Client: The target is a ChrR-like cupin domain-containing protein from Pseudomonadota: MERIFRAYEELEFAPLAEGSPVQASLLWGNPETGPAAVFVKFPEGFVEPFHSHSSTYHAVVIRGSFSSKTPDDESSGHDVYGPGSTIVQPGGQIHAELNASDGEAVALVVFDGPVDFVPAD

The starting nanobody is: EVQLVESGGGLVQPGGSLTLSCAASGFTSPFAQDAWYRQAPGKKRELVAAINSGGITIYMDSVKGRFTISRDNAKNSVYLQMNSLRAEDTAVYYCARITALGGDYVSWGQGTLVTVSS

Predicted complex (target, then binder):
Amino acid sequence: MERIFRAYEELEFAPLAEGSPVQASLLWGNPETGPAAVFVKFPEGFVEPFHSHSSTYHAVVIRGSFSSKTPDDESSGHDVYGPGSTIVQPGGQIHAELNASDGEAVALVVFDGPVDFVPAD
Amino acid sequence: EVQLVESGGGLVQPGGSLTLSCAASGFTSPFAQDAWYRQAPGKKRELVAAINSGGITIYMDSVKGRFTISRDNAKNSVYLQMNSLRAEDTAVYYCARITALGGDYVSWGQGTLVTVSS
């Protein structure tokens, strides 16, 4: 394994898929099978639908700010978390993150296993 | 631009089987996830099954053991094998491509009707 330096400005963000407003930069690992570490970039105003993942993730806010809601806590979504804030999101737990800043927001997200998306209605 | 075209719907008797196909065009991504949704009249659209680019699958409880989602990466196609069909499976079935991060839609298909009736 070789030592690798990448300045933030050298990272390549790409849309998650054609037409997606959410961008990502894969830092290490393999999101198809896991584990994987990803910078995820939400544009201003982006709000996730409620969902869960099969895998647990750990995240750190890098840029901008985020809020987080759960359906079981109707008071959730009011606290704002800026750079350096940490998140542990257990697999199987329904949640929704949102960009709470006046521009783009970026988080480091480290999944312990495969990356998937399980919508919740 | 991603386009999704479903096929394979039709009328089938209870206990029967159908295979739905979804032909996709456009690029794929390790963060893409393909799914089948269904919508019965007067009900909300619901997830039936999903598969990520690595082949990891998710099923709603009521279809586990009866339905199988699969994909053929060479044909950029997704399939839903439906066995032991019941009247409550009657719905319009939609193929969708969604991101595994953020959950934003890239594309929906137009739908294919499955009717389970004697």

Consultant: Every structure and every verdict on binding here is computed rather than measured.

Client: Numbering sequentially along each chain, the first step changes binder Gly103 to Val. This CDR3 glycine only grazes the target's Pro49 and Phe117. What happens?

Consultant: The mutation is predicted to impair binding, so the starting design remains the incumbent. Without a reliable placement for the variant, the valine's contacts are unknown. A branched side chain may crowd this spot.

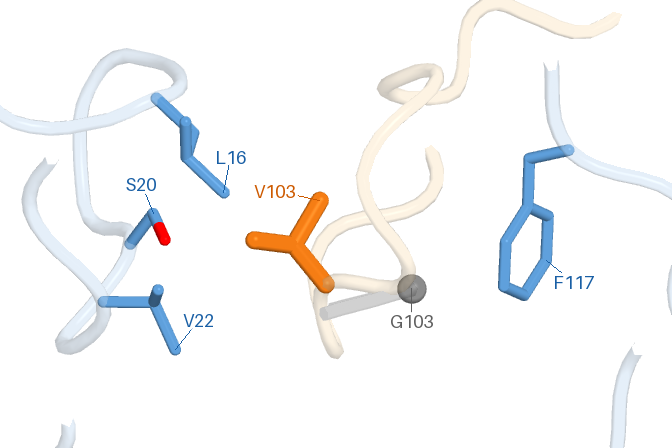
Gly103 to Val, with the old residue in gray, the new one in orange, and target Leu16, Ser20, Val22 and Phe117 in blue. In every panel, a dashed line is a polar contact in that particular model; the text follows the consensus of the predictions, so the two can differ.

Client: What about Gly103 to Leu, at the same lightly touching position?

Consultant: That also scores below the incumbent, and its placement is uncertain. Both aliphatic replacements lose ground, which suggests that the loop benefits from glycine's small size or backbone freedom.

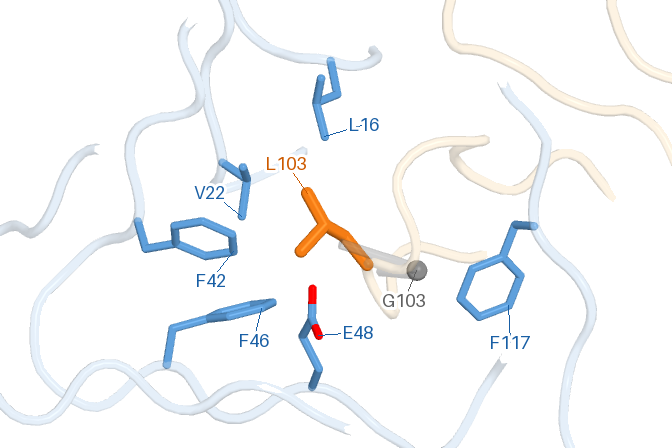
Gly103 to Leu, with target Leu16, Val22, Phe46, Glu48 and Phe117.

Client: In CDR2, Ile58 rests against the target's Asp116 and Val118. How does Ile58 to Leu fare?

Consultant: It is much less likely to bind, by the model, and no dependable complex emerges. Leucine has the same size and greasy character but branches farther from the backbone, so the exact shape probably matters here.

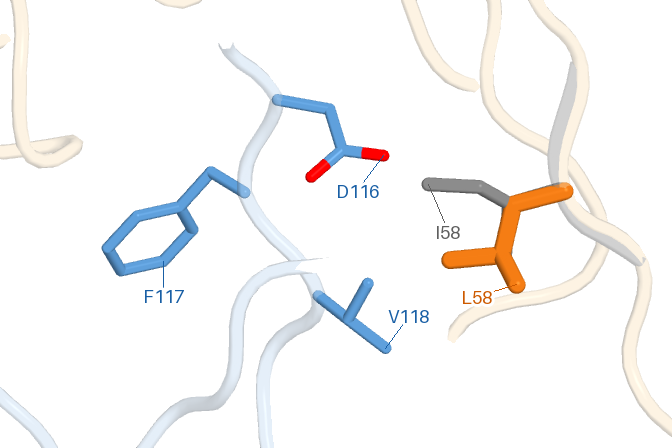
Ile58 to Leu, overlaid on the incumbent's pose beside target Asp116, Phe117 and Val118.

Client: Gly54, also in CDR2, just brushes the target's Glu32. What does Gly54 to Lys do?

Consultant: It scores far below the incumbent. Lysine could in principle pair with glutamate, but there is no trustworthy structure to support that. Glycine often permits tight turns that other residues strain, and that may be its role here.

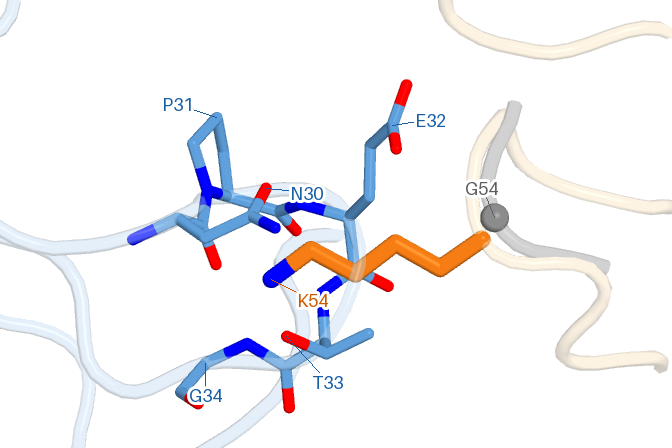
Gly54 to Lys, overlaid on the incumbent's pose beside target Asn30, Pro31, Glu32 and Thr33.

Client: The binder's Pro30, in CDR1, lies against target Pro31 and Glu32. What comes of Pro30 to Gly?

Consultant: A large loss in predicted binding, with the nanobody's position left unresolved. Glycine removes the ring that makes those contacts and loosens a backbone that proline restrains. Either change could be responsible.

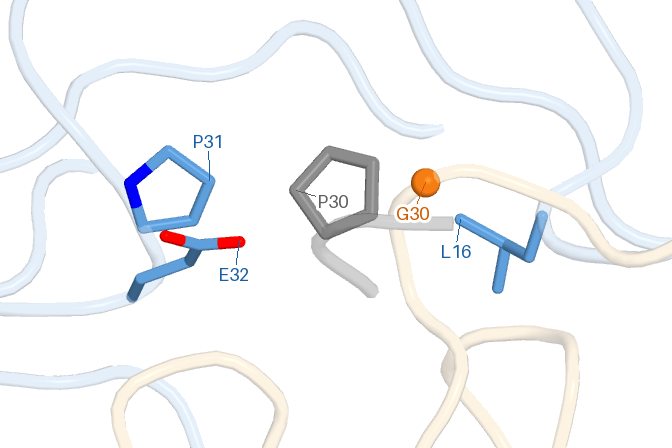
Pro30 to Gly, superimposed on the incumbent's pose with target Leu16, Pro31 and Glu32.

Client: And Pro30 to Arg, replacing that same ring beside target Pro31 and Glu32?

Consultant: It too falls far below the incumbent and cannot be placed reliably. Neither a tiny residue nor a long, positive one stands in for proline, so its compact, rigid ring seems more useful than a charge opposite to the glutamate's.

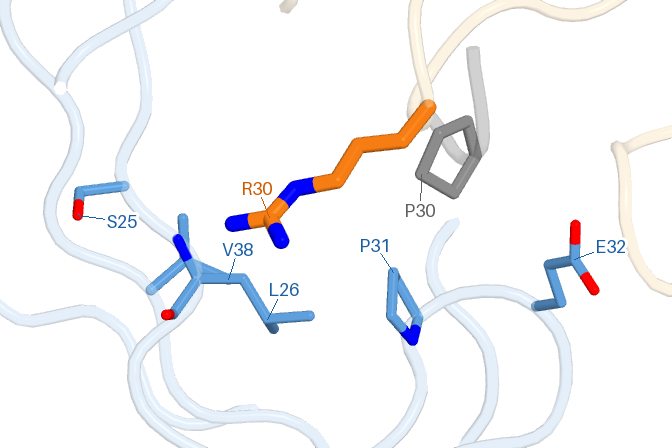
Pro30 to Arg, superimposed on the incumbent's pose with target Leu26, Pro31, Glu32 and Val38.

Client: Asn52 in CDR2 hydrogen-bonds to the target backbone at Glu32 and Val115. How about Asn52 to Ile?

Consultant: This is predicted to impair binding severely. The new contacts are uncertain, but isoleucine's side chain cannot form hydrogen bonds. It would probably leave polar backbone groups on the target without a partner.

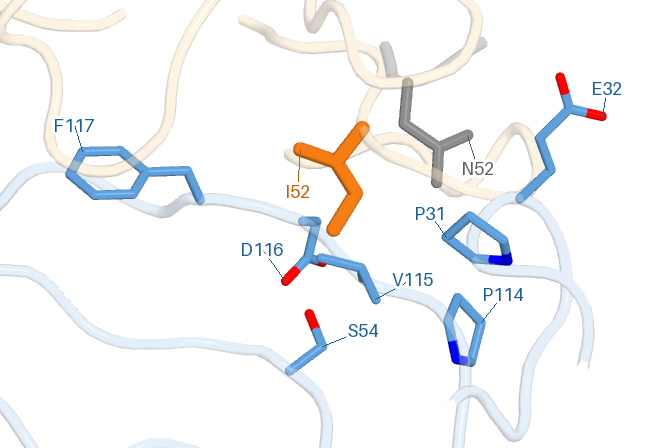
Asn52 to Ile, set onto the incumbent's pose with target Glu32, Pro114, Val115 and Asp116.

Client: Ile56 in CDR2 leans on the target's Pro114. Where does Ile56 to Val land?

Consultant: About level with the incumbent, so isoleucine stays. Valine still reaches Pro114, which suggests that isoleucine's extra carbon adds little to this contact.

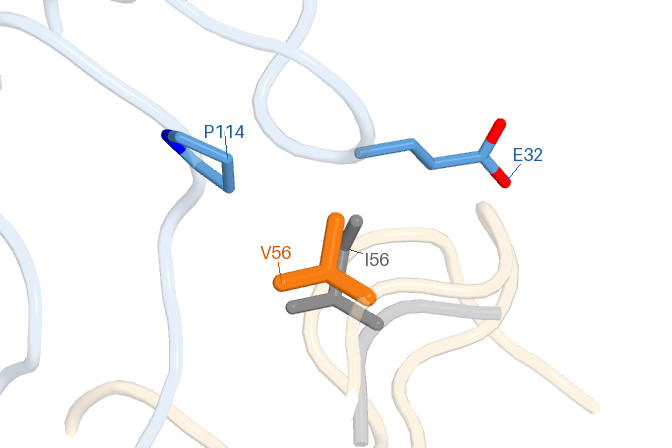
Ile56 to Val, with target Glu32 and Pro114.

Client: Gly102 in CDR3 skims target Val22, Phe46, Glu48, Pro49 and Phe117. What is the effect of Gly102 to Tyr?

Consultant: By the model, binding becomes far less likely, and no convincing arrangement of the pair appears. With target residues already close around the glycine, there may be no room for an aromatic ring.

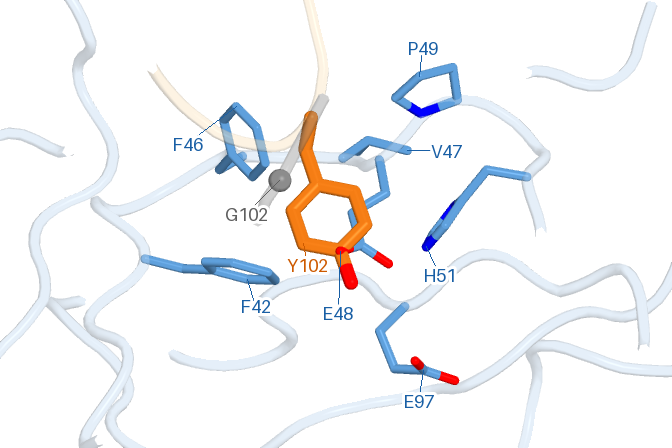
Gly102 to Tyr, set onto the incumbent's pose with target Phe42, Phe46, Glu48, Pro49 and His51.

Client: Among those same neighbours, what does Gly102 to Glu give?

Consultant: A variant that scores far below the incumbent, again with uncertain geometry. Repulsion from target Glu48 could contribute, but uncharged tyrosine also fares badly. Limited space or a need for glycine's flexibility would explain both.

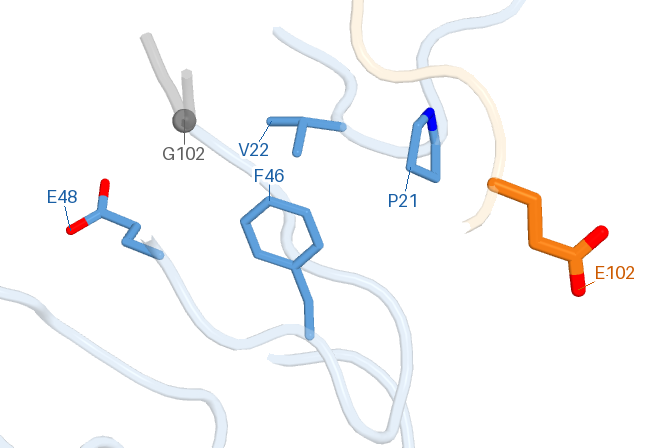
Gly102 to Glu, overlaid on the incumbent's pose with target Pro21, Val22, Phe46 and Glu48.

Client: Ala32 in CDR1 makes no consistent contact with the target. What happens with Ala32 to Leu?

Consultant: It is predicted to improve binding, and this variant becomes the incumbent. The leucine lightly touches target Leu16 and Ala17, while binder Phe31 gains contact with target Leu26 and loses it with Ala24. Binder Ser29 gives up its hydrogen bond to the backbone of target Leu16, and binder Asp104 leaves target Phe46. These mixed changes don't explain the gain, though leucine may help support the loop.

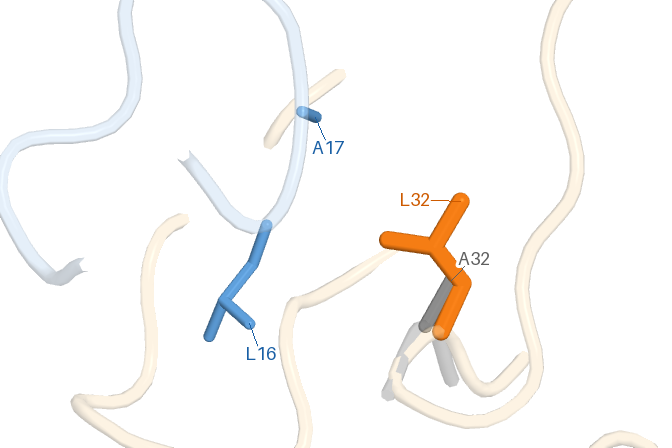
Ala32 to Leu, with target Leu16 and Ala17.

Client: Ala100 in CDR3 sits against target Val115 and Asp116. With Leu32 carried forward, how does Ala100 to His do?

Consultant: It scores far below the new incumbent. The complex is too uncertain to assign contacts, but a broad, polar ring may fit poorly where alanine's methyl group meets the target.

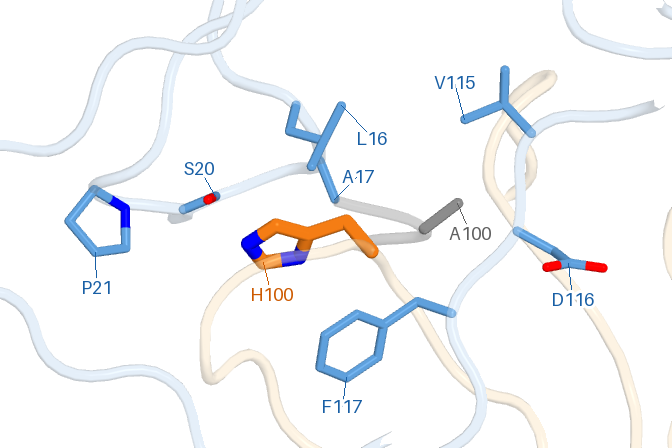
Ala100 to His, with target Leu16, Val115, Asp116 and Phe117.

Client: What about Asn52 to Tyr, replacing the CDR2 residue that bonds to the backbone of target Glu32 and Val115?

Consultant: Predicted binding is sharply impaired, and the variant has no well-defined placement. Tyrosine can hydrogen-bond, but its hydroxyl sits at the far end of a bulky ring. Together with the isoleucine result, this points to a need for a short polar side chain.

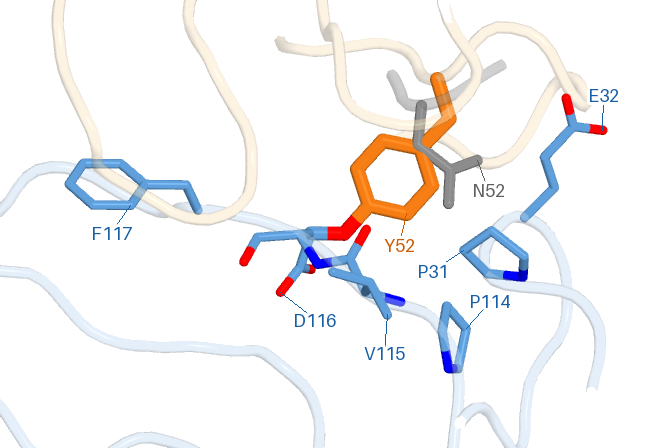
Asn52 to Tyr, with target Pro31, Glu32, Pro114 and Val115.

Client: Ile56 still meets the target's Pro114 from CDR2. What does Ile56 to His do?

Consultant: That variant is more likely to bind, by the model, and takes over as incumbent. Histidine keeps the Pro114 contact and also lies against target Asp116, forming a hydrogen bond with it. Elsewhere, binder Phe27 and Ser53 lose their packing against target Ala17 and Glu32, respectively, and binder Asn52 loses its bond to the backbone of target Val115. The link to Asp116, which neither isoleucine nor valine can supply, plausibly outweighs those losses.

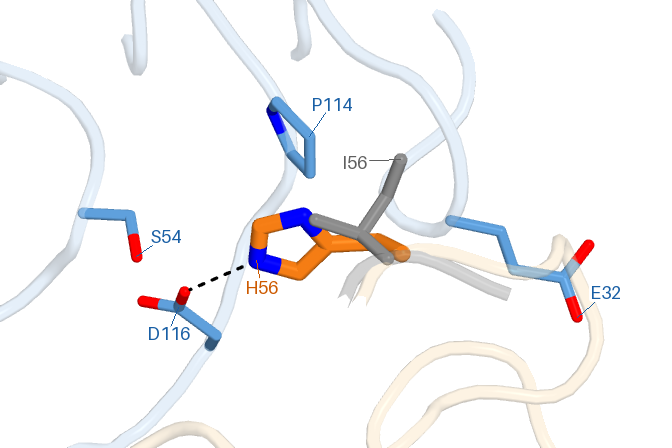
Ile56 to His, with target Glu32, Ser54, Pro114 and Asp116.

Client: With Leu32 and His56 in place, the next step is Ile58 to Lys, where the isoleucine contacts target Asp116 and Val118. What is the result?

Consultant: It scores far below the incumbent. Lysine keeps Val118 but loses Asp116, forming no salt bridge despite the opposite charges. The Phe27 and Ser53 packing returns, as does a backbone hydrogen bond between binder Glu1 and target Glu18, without making up the difference. As with leucine, the likely cost is losing isoleucine's particular fit.

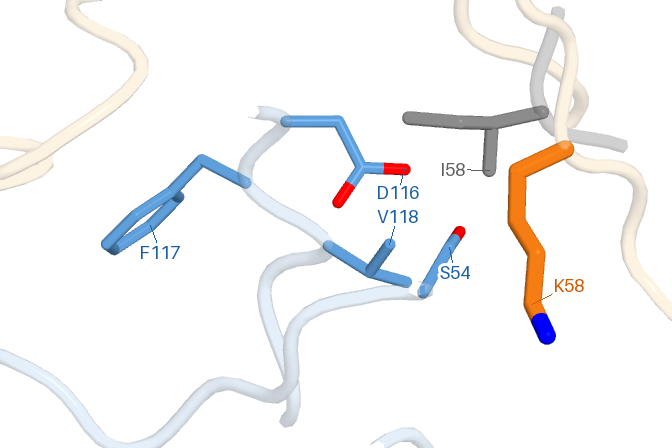
Ile58 to Lys, with target Ser54, Asp116, Phe117 and Val118.

Client: How about Ala100 to Val, at the CDR3 alanine that touches target Val115 and Asp116?

Consultant: This scores above the incumbent and is carried forward. Valine touches the same residues, so no new partner accounts for the gain. A slightly larger nonpolar group may fill the space more snugly while avoiding histidine's bulk.

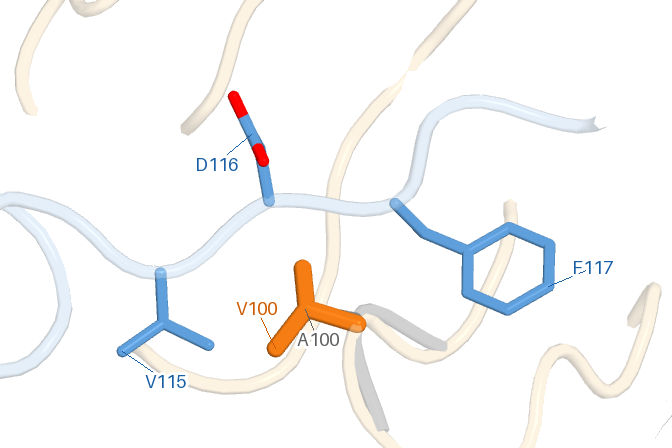
Ala100 to Val, with target Val115, Asp116 and Phe117.

Client: And Val100 to Met, now that valine rests on target Val115 and Asp116?

Consultant: Methionine is predicted to impair binding, so valine stays. Both partners remain in contact and binder Phe27 regains target Ala17, but binder Leu101 loses its contact with target Val115. The longer side chain may be nudging its neighbour out of place.

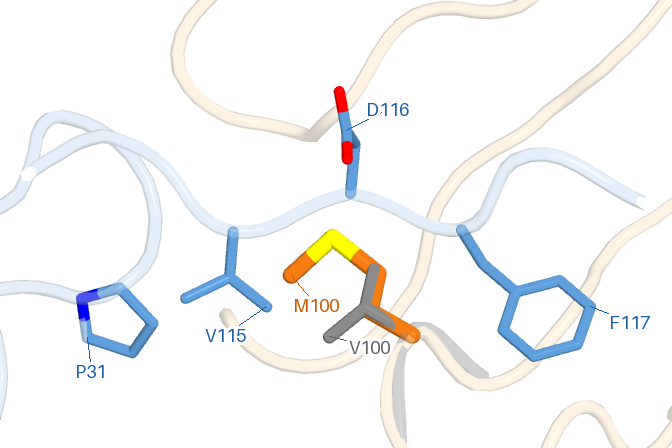
Val100 to Met, with target Pro31, Val115, Asp116 and Phe117.

Client: Which design comes out best overall?

Consultant: The one combining Ala32 to Leu, Ile56 to His and Ala100 to Val. It scores far above the start, and its interface is predicted with confidence.

Its sequence is: EVQLVESGGGLVQPGGSLTLSCAASGFTSPFLQDAWYRQAPGKKRELVAAINSGGHTIYMDSVKGRFTISRDNAKNSVYLQMNSLRAEDTAVYYCARITVLGGDYVSWGQGTLVTVSS

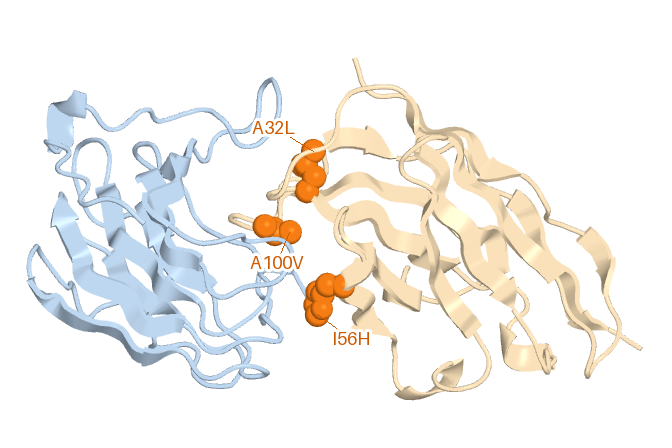
The whole final complex, with the target in pale blue, the binder in pale orange, and binder Leu32, His56 and Val100 as orange spheres.

Client: So what does this target want from a binder?

Consultant: The predictions favor a close fit along the target loop from Pro114 to Pro119. Histidine at binder position 56 offers both packing and a hydrogen bond to target Asp116. Compact, beta-branched side chains do best nearby: isoleucine at 58 against target Asp116 and Val118, and valine at 100 against target Val115 and Asp116.

Around target Pro31 and Glu32, they favor a rigid proline at binder position 30 and asparagine's short amide at 52. Leucine is preferred to alanine at binder position 32, perhaps for an indirect reason.

Other modelled contacts are untested by mutation. Binder Phe31 and Leu101 cover a hydrophobic surface that includes target Leu16, Val38 and Phe111, while framework residues Tyr37 and Leu47 meet target Pro119. Binder Gln33, Ser53 and Asp104 hydrogen-bond to the target's Phe117 backbone, Glu32 and Ser20, respectively.

The predictions also favor keeping glycine at binder positions 54, 102 and 103, and avoiding bulky or long residues at 52 and 100. They give no support to adding a positive charge at 30, 54 or 58 merely because an acidic target residue is near. At those positions, shape and backbone geometry appear to matter more.